The binder covers a surface made of two kinds of terrain on a histidine phosphatase family protein from Intrasporangiaceae. One is a helix face that mixes valines with charged side chains, and the other is a group of loops offering histidines, nonpolar patches and exposed backbone.

Target sequence: MSDLQCPATLLVARDGHAAFAHPGLLTDDGGWLTDVGATQMVVLADRLAADPSVRIAAVYTSPLARSVQSGRLVSETLGVPHEVVGGLEERSVGELVGQRVGHPVMAHVMHAWLTGDLSATVPGAEDGHQVVWRARQAMEAIADQHRGESVLVLAHRWIMAVVLPRLCHNVRDDLAVDHVVPHGVPARVRVDADGWVMDDWPGHPPPQGSKG

Starting design, a 94-residue minibinder: GAEAAAAKILEMIKQAKTATPEEREALRKEIIKLFMKYGLAVAEKLAENEEFQKLMGGYAEAFQDMVERQAKKGKKQKPEALVAVLVPDESDFQ

Backbone model:
């Protein structure tokens, strides 16, 4: 790539509100975008189109159906390409599929990842190391295609909460420990030869200084 | 009026934080009724409210953007998207 020194900018947002076949139960299913979720995506696209400091070159999504639907809506509104990228899928729930959302084992594992123990896992599920690795690979591949550009990446609650802080060298890994990521409100991260930097996190003041 | 309705919605948002799924659904329905009754005026009063802005933090801007979009389009819009920002459901906890 001729501009490897130019930063790539990724705006990373949780995809739209979704419905699932069994409300309130843990699932790895793709779900589907609700009318609420569609509105969230149009609002996101309208805000990006109205911001003169941001020009989105493309929209990337996880392969989960709710994310593909979200990406199509944003890309159609902005008039830019939409690409599906493997590696951005939400964390899996393993053998806890069908248990209630809020199950104490799942809550324990997610808290462990947020606070530094990526080896915690649910039987049959990926651990935090695997999730961080695959999402990092996906974000690196996207960035390599968009040096000097900005793109939108639609992903998931735990991808944003666990992976983005660990990707970036200027924020604490536990940045998201007490926060629920809203739908359609982007974090802003950028990357160049010196690594990844977070400029904005949804629901928080911008990060201050570097990790060191 | 709209201002009193906005204050009531703010209290329902606080109640929703510790509510059961069934209680949250009832709260969402009540908030929808207030938006239907007072239109965007109640949503605008809620967005202006300082306690709401502190409670919602950075999400207050997203809510205001949605309110402004609905006002600017001039069309009937379902309030469910506004309420989804205010009161989470089970999919938000996946």
């Amino acid at each position: 790539m001729s501009d490897l020194q130019c930063p790539a900018t990724l705006l990373v947002a949780r995809d739209g509100h979704a419905a699932f076949a069994h409300p309130g139960l843990l699932t790895d299913d793709g779900g589907w975008l609700t009318d609420v979720g569609a509105t969230q995506m149009v609002v996101l696209a309208d805000r990006l189109a109205a911001d003169p400091s941001v020009r989105i070159a493309a929209v990337y999504t996880s392969p989960l159906a709710r994310s593909v639907q979200s990406g199509r809506l944003v890309s159609e509104t902005l008039g830019v390409p939409h690409e599906v990228v493997g590696g951005l899928e939400e964390r899996s729930v393993g053998e806890l599929v069908g248990q209630r959302v809020g199950h104490p084992v799942m809550a324990h594992v997610m808290h462990a990842w947020l606070t530094g123990d990526l080896s915690a896992t649910v039987p049959g599920a990926e651990d935090g190391h695997q999730v961080v690795w695959r999402a990092r690979q996906a974000m690196e591949a996207i960035a390599d295609q968009h040096r000097g550009e900005s793109v939108l990446v639609l992903a998931h609650r735990w991808i944003m909460a666990v992976v983005l802080p660990r990707l970036c060298h200027n924020v604490r890994d536990d940045l998201a420990v007490d926060h629920v990521v809203p739908h359609g409100v982007p974090a802003r991260v950028r990357v160049d030869a010196d690594g990844w930097v977070m400029d904005d996190w949804p629901g928080h003041p911008p990060p201050q200084g570097s990790k060191g | 009026g709209a201002e009193a309705a906005a204050a009531k919605i703010l209290e329902m948002i606080k109640q929703a934080k510790t509510a059961t799924p069934e209680e949250r659904e009832a709260l969402r329905k009540e908030i929808i009724k207030l938006f239907m009754k007072y239109g965007l005026a109640v949503a605008e009063k809620l967005a202006e409210n300082e306690e709401f802005q502190k409670l919602m933090g950075g999400y207050a801007e997203a809510f205001q953007d949605m309110v402004e979009r609905q006002a600017k389009k001039g069309k009937k819009q379902k309030p469910e998207a506004l309420v989804a920002v205010l009161v989470p459901d089970e999919s938000d906890f996946q």

All structures here are models, and every effect on binding is predicted from them rather than measured.

At the start, the binder's fifth helix places Y59 against target P182 and M66 against target V43, while its D65 and R69 form salt bridges with target R47 and D46, respectively. A84, in the sixth helix, meets target V36. The binder's tail, D89 to Q94, makes hydrogen bonds around target R14, H17 and H183.

## Variant 1: Y59F+D89S

Y59F+D89S scores far below the starting design. The replacements remove the hydroxyl from the ring beside target P182 and shorten the tail residue that hydrogen-bonds to target H17. The variant cannot be placed reliably on the target, so its contacts are unknown, and either change could be responsible.

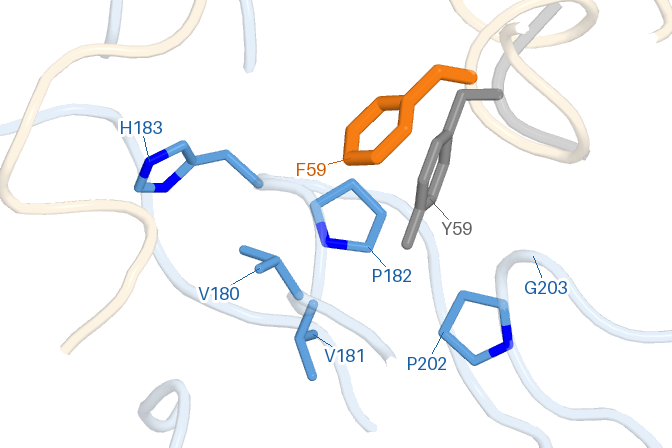
Y59F, overlaid on the earlier design's pose near target V180, V181 and P182, with the old side chain in gray, the new in orange and target residues in blue. Each close-up shows one of several predicted models, with close polar atoms joined by dashes; only those that persist from model to model count as bonds in the text.

## Variant 2: Y59I

Y59I underperforms the starting design in silico. Isoleucine keeps the contact with target P182 and also reaches V185 and G203, so lost partners do not explain the result. A flat ring may fit against proline better than a branched side chain does.

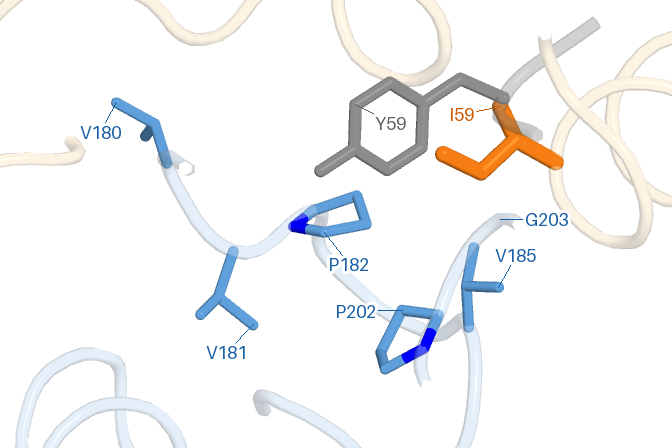
Y59I among target P182, V185 and G203.

## Variant 3: D92F

D92F scores about level with the starting design and is not kept. Phenylalanine retains the backbone hydrogen bond to target R14 and trades the bond to target H183 for packing against H183 and V180. Binder Q94 loses its backbone bond to target W158. The added nonpolar contact plausibly offsets these polar losses.

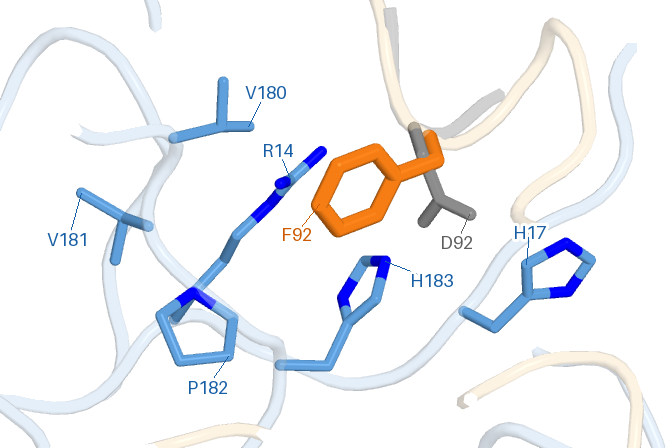
D92F with target R14, V180 and H183.

## Variant 4: M66Y

M66Y is predicted to destabilize the starting complex severely. Methionine lies against target V43, whereas the tyrosine variant has no dependable modelled position. A flexible side chain can adapt to the space between helices, and a rigid ring with a polar tip probably cannot fit here.

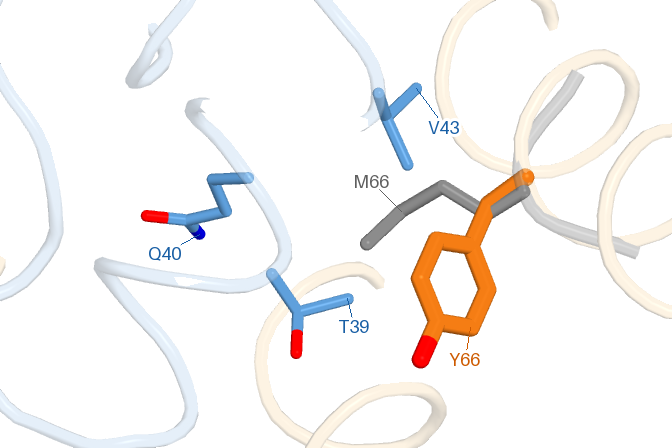
M66Y, superimposed on the earlier design's pose, beside target T39, Q40 and V43.

## Variant 5: G58T+Q94F

With G58T+Q94F, the design scores far below the start. G58 only grazes target G203, while Q94 rests on target F20 and hydrogen-bonds to the backbone of target L25. Phenylalanine's side chain cannot make that bond, and threonine adds bulk where there was none. Without a trustworthy model of the complex, both remain possible causes.

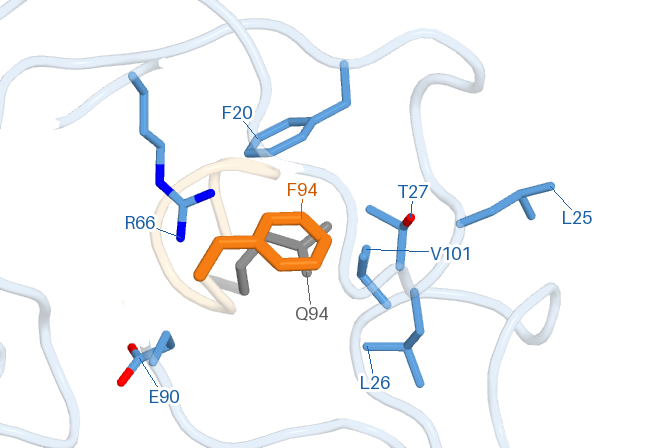
Q94F near target F20, L25 and T27.

## Variant 6: A81T+D92V

A81T+D92V heavily underperforms the starting design in silico. A81 sits at the edge of contact with target V36 and T39, where threonine may be too large, and valine lacks the carboxylate that D92 offers target H183. The variant's placement is uncertain, and the two effects cannot be separated.

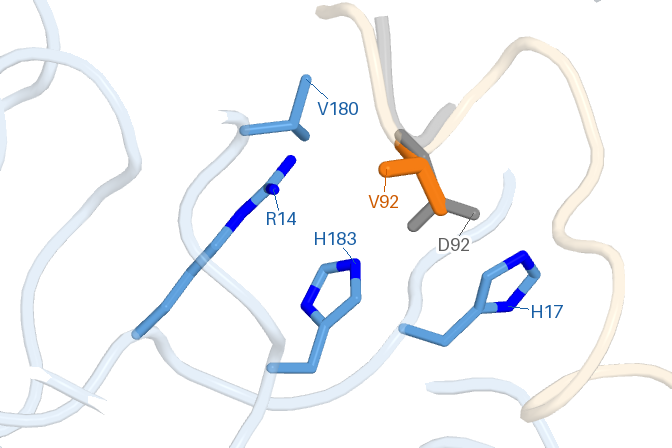
D92V beside target R14, H17 and H183.

## Variant 7: Y59M

Y59M scores below the starting design. Methionine touches target P182 just as tyrosine does, so the contacts give no explanation. Together with Y59I, the result suggests that nonpolar character alone is not enough, and that tyrosine's ring or hydroxyl contributes.

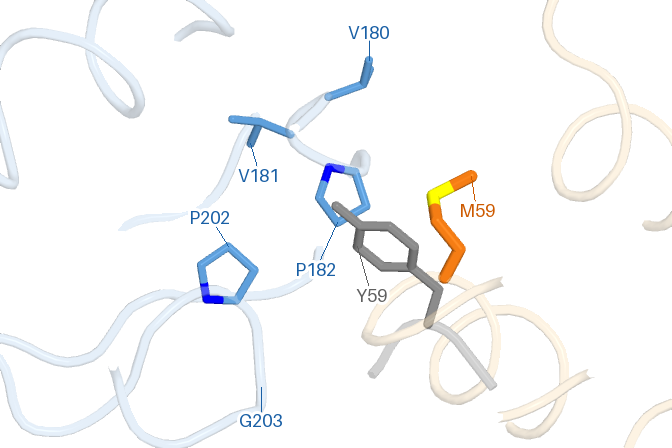
Y59M near target V180, V181 and P182.

## Variant 8: D65Y

D65Y is predicted to stabilize the complex greatly relative to the start, and becomes the best design so far. Tyrosine gives up the salt bridge to target R47 but still lies against that residue and extends to target V185. Binder E68 now pairs with R47, while in the tail S91 loses its hydrogen bond to target H17 and its contact with F20.

The likely benefit is that the ring covers more nonpolar surface while a neighbour takes over the charge pairing. An existing salt bridge need not be the best use of a position.

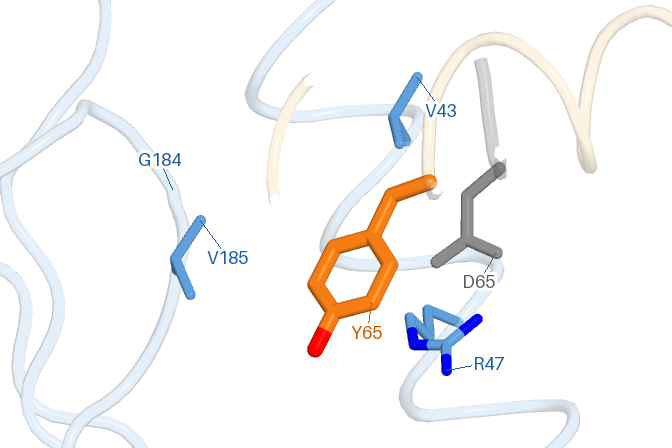
D65Y with target V43, R47 and V185.

## Variant 9: D92A+Q94R

Added to the D65Y design, D92A+Q94R scores far below it. Alanine cannot reproduce the aspartate's hydrogen bond to target H183. Arginine is longer than glutamine and charged, so it may fit poorly where Q94 bonds to the backbone of target L25 and T27. No reliable arrangement emerges to distinguish these explanations.

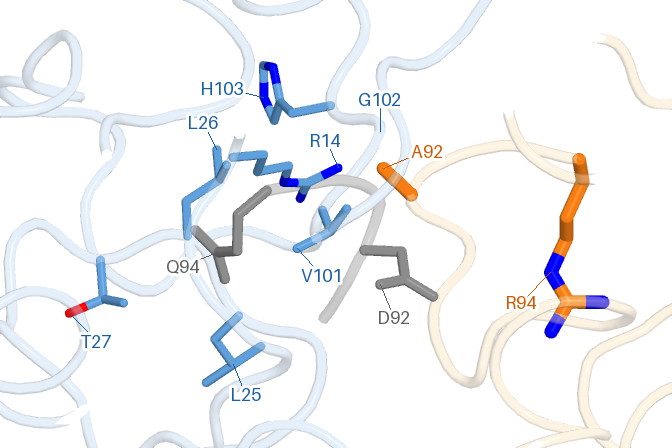
D92A+Q94R, laid over the earlier design's pose, with target R14, L25, T27 and V101.

## Variant 10: E61F+E90Y

E61F+E90Y underperforms the D65Y design by a wide margin in silico. Binder E61 touches target V185 and hydrogen-bonds to the backbone of G203, and binder E90 rests against target G24. Losing that bond or crowding either loop with a ring could hurt, but the model is too uncertain to show new contacts.

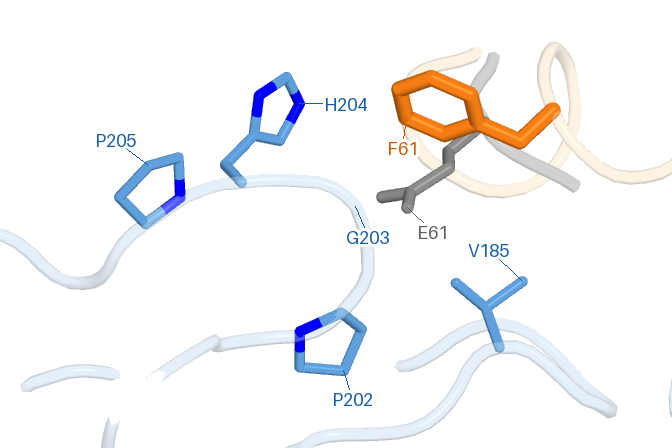
E61F beside target V185, P202 and G203.

## Variant 11: E90V

E90V alone scores far below the best design so far. Valine still meets target G24, but contacts shift elsewhere: binder E68 loses its salt bridge to target R47, and binder F93 its backbone bond to target R157, although S91 regains its starting contacts. A branched, uncharged residue may alter how the tail lies.

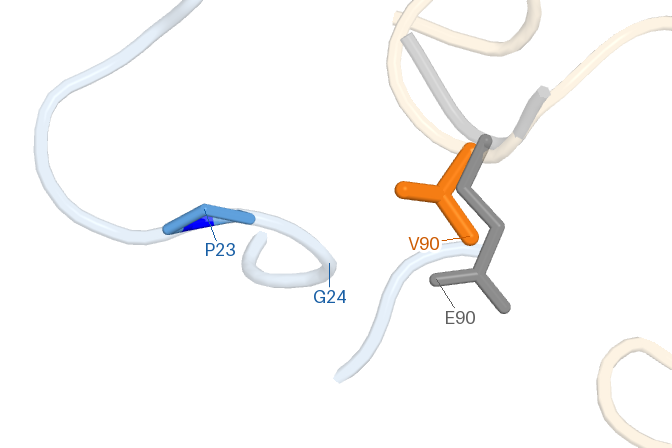
E90V next to target P23 and G24.

## Variant 12: F93V

Relative to the D65Y design, F93V is predicted to destabilize the complex sharply. F93 leans on target V180 and bonds through its backbone to target R157, while valine touches target V101 instead. Binder Y65, D89 and E90 also lose packing contacts, which suggests that the large ring helps seat the tail and its surroundings.

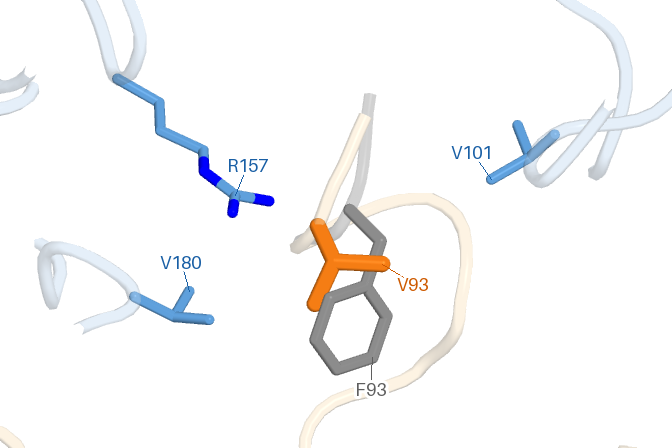
F93V among target V101, R157 and V180.

## Variant 13: Y65F+Q77V

Y65F+Q77V roughly matches the D65Y design in silico and is not carried forward. Phenylalanine keeps tyrosine's contacts with target R47 and V185, suggesting that the hydroxyl is dispensable. Binder Q77 has no stable partner, and valine only brushes target T39. Target D46 gains a salt bridge from binder K75 but loses packing from R69.

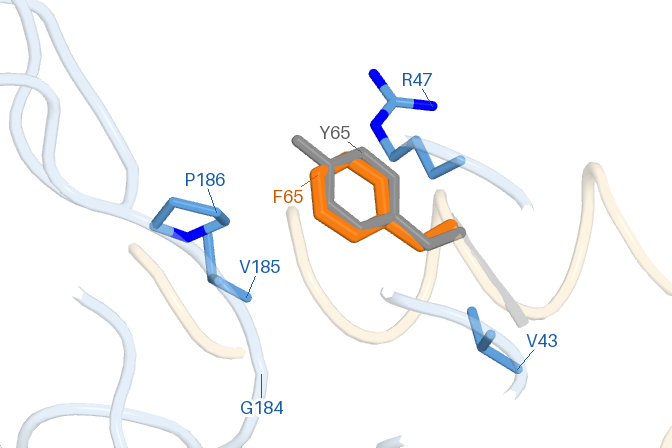
Y65F with target R47 and V185.

## Variant 14: Y65N+R69Y

Y65N+R69Y outperforms the D65Y design in silico, and both replacements are kept. Asparagine loses the contact with target V185 but hydrogen-bonds to R47. Y69 spreads over target V42, V43 and D46, while binder K72 supplies the salt bridge to D46 that R69 made before. Binder E61 and M66 gain packing against target G203 and T39, respectively.

Again a ring covers nonpolar surface while a neighbour takes over a charge pair. That may explain the gain, though neither replacement is tested alone.

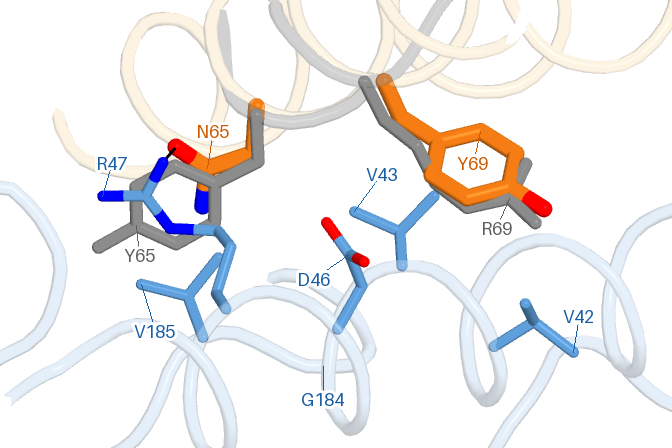
Y65N+R69Y facing target V42, V43, D46 and R47.

## Variant 15: E61Q+Y69F

E61Q+Y69F scores on a par with the best design so far, which stays unchanged. Glutamine keeps glutamate's packing against target V185 and G203 without the hydrogen bond to G203, and phenylalanine covers the same target residues as Y69. Unless opposing effects cancel, neither that bond nor the tyrosine hydroxyl seems essential.

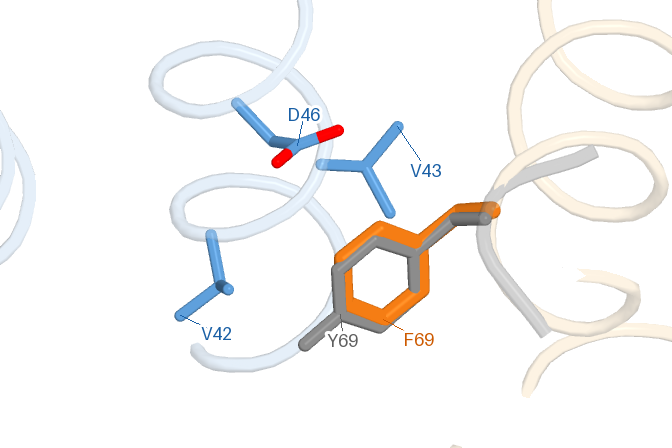
Y69F against target V42, V43 and D46.

## The best design and what the target wants

Variant 14 ranks highest. It differs from the starting design by D65N+R69Y and scores far above it, with a confidently modelled interface.

Final sequence: GAEAAAAKILEMIKQAKTATPEEREALRKEIIKLFMKYGLAVAEKLAENEEFQKLMGGYAEAFQNMVEYQAKKGKKQKPEALVAVLVPDESDFQ

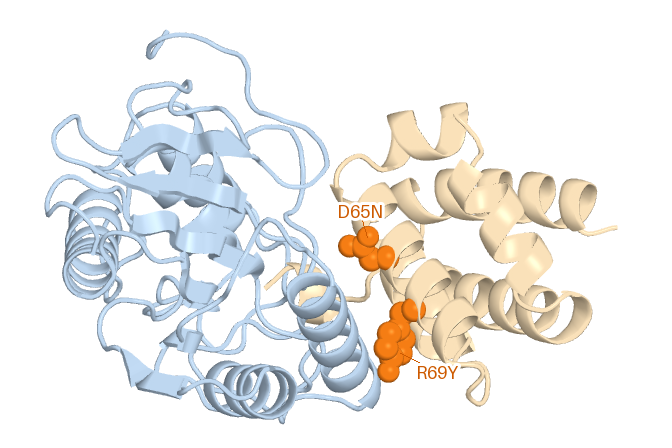
The final complex, with the target in pale blue, the binder in pale orange and the D65N+R69Y side chains as orange spheres.

Along the binder's fifth helix, the predictions favor aromatic packing flanked by charge pairs. In the best combination, position 69 puts a ring over target V42 and V43, with phenylalanine apparently serving as well as tyrosine. N65 and E68 engage target R47, and K72 pairs with target D46. When 69 is arginine, a ring at 65 scores far above aspartate. Tyrosine is preferred to isoleucine or methionine at 59, and flexible methionine to tyrosine at 66.

In the binder's tail, the predictions favor glutamate at 90 and a large ring at 93, and valine should be avoided at both. Position 92 accepts aspartate or phenylalanine. Keeping the hydrogen-bonding D89 and Q94, the small G58 and A81, and a polar residue at 61 is prudent, although that evidence comes only from paired replacements.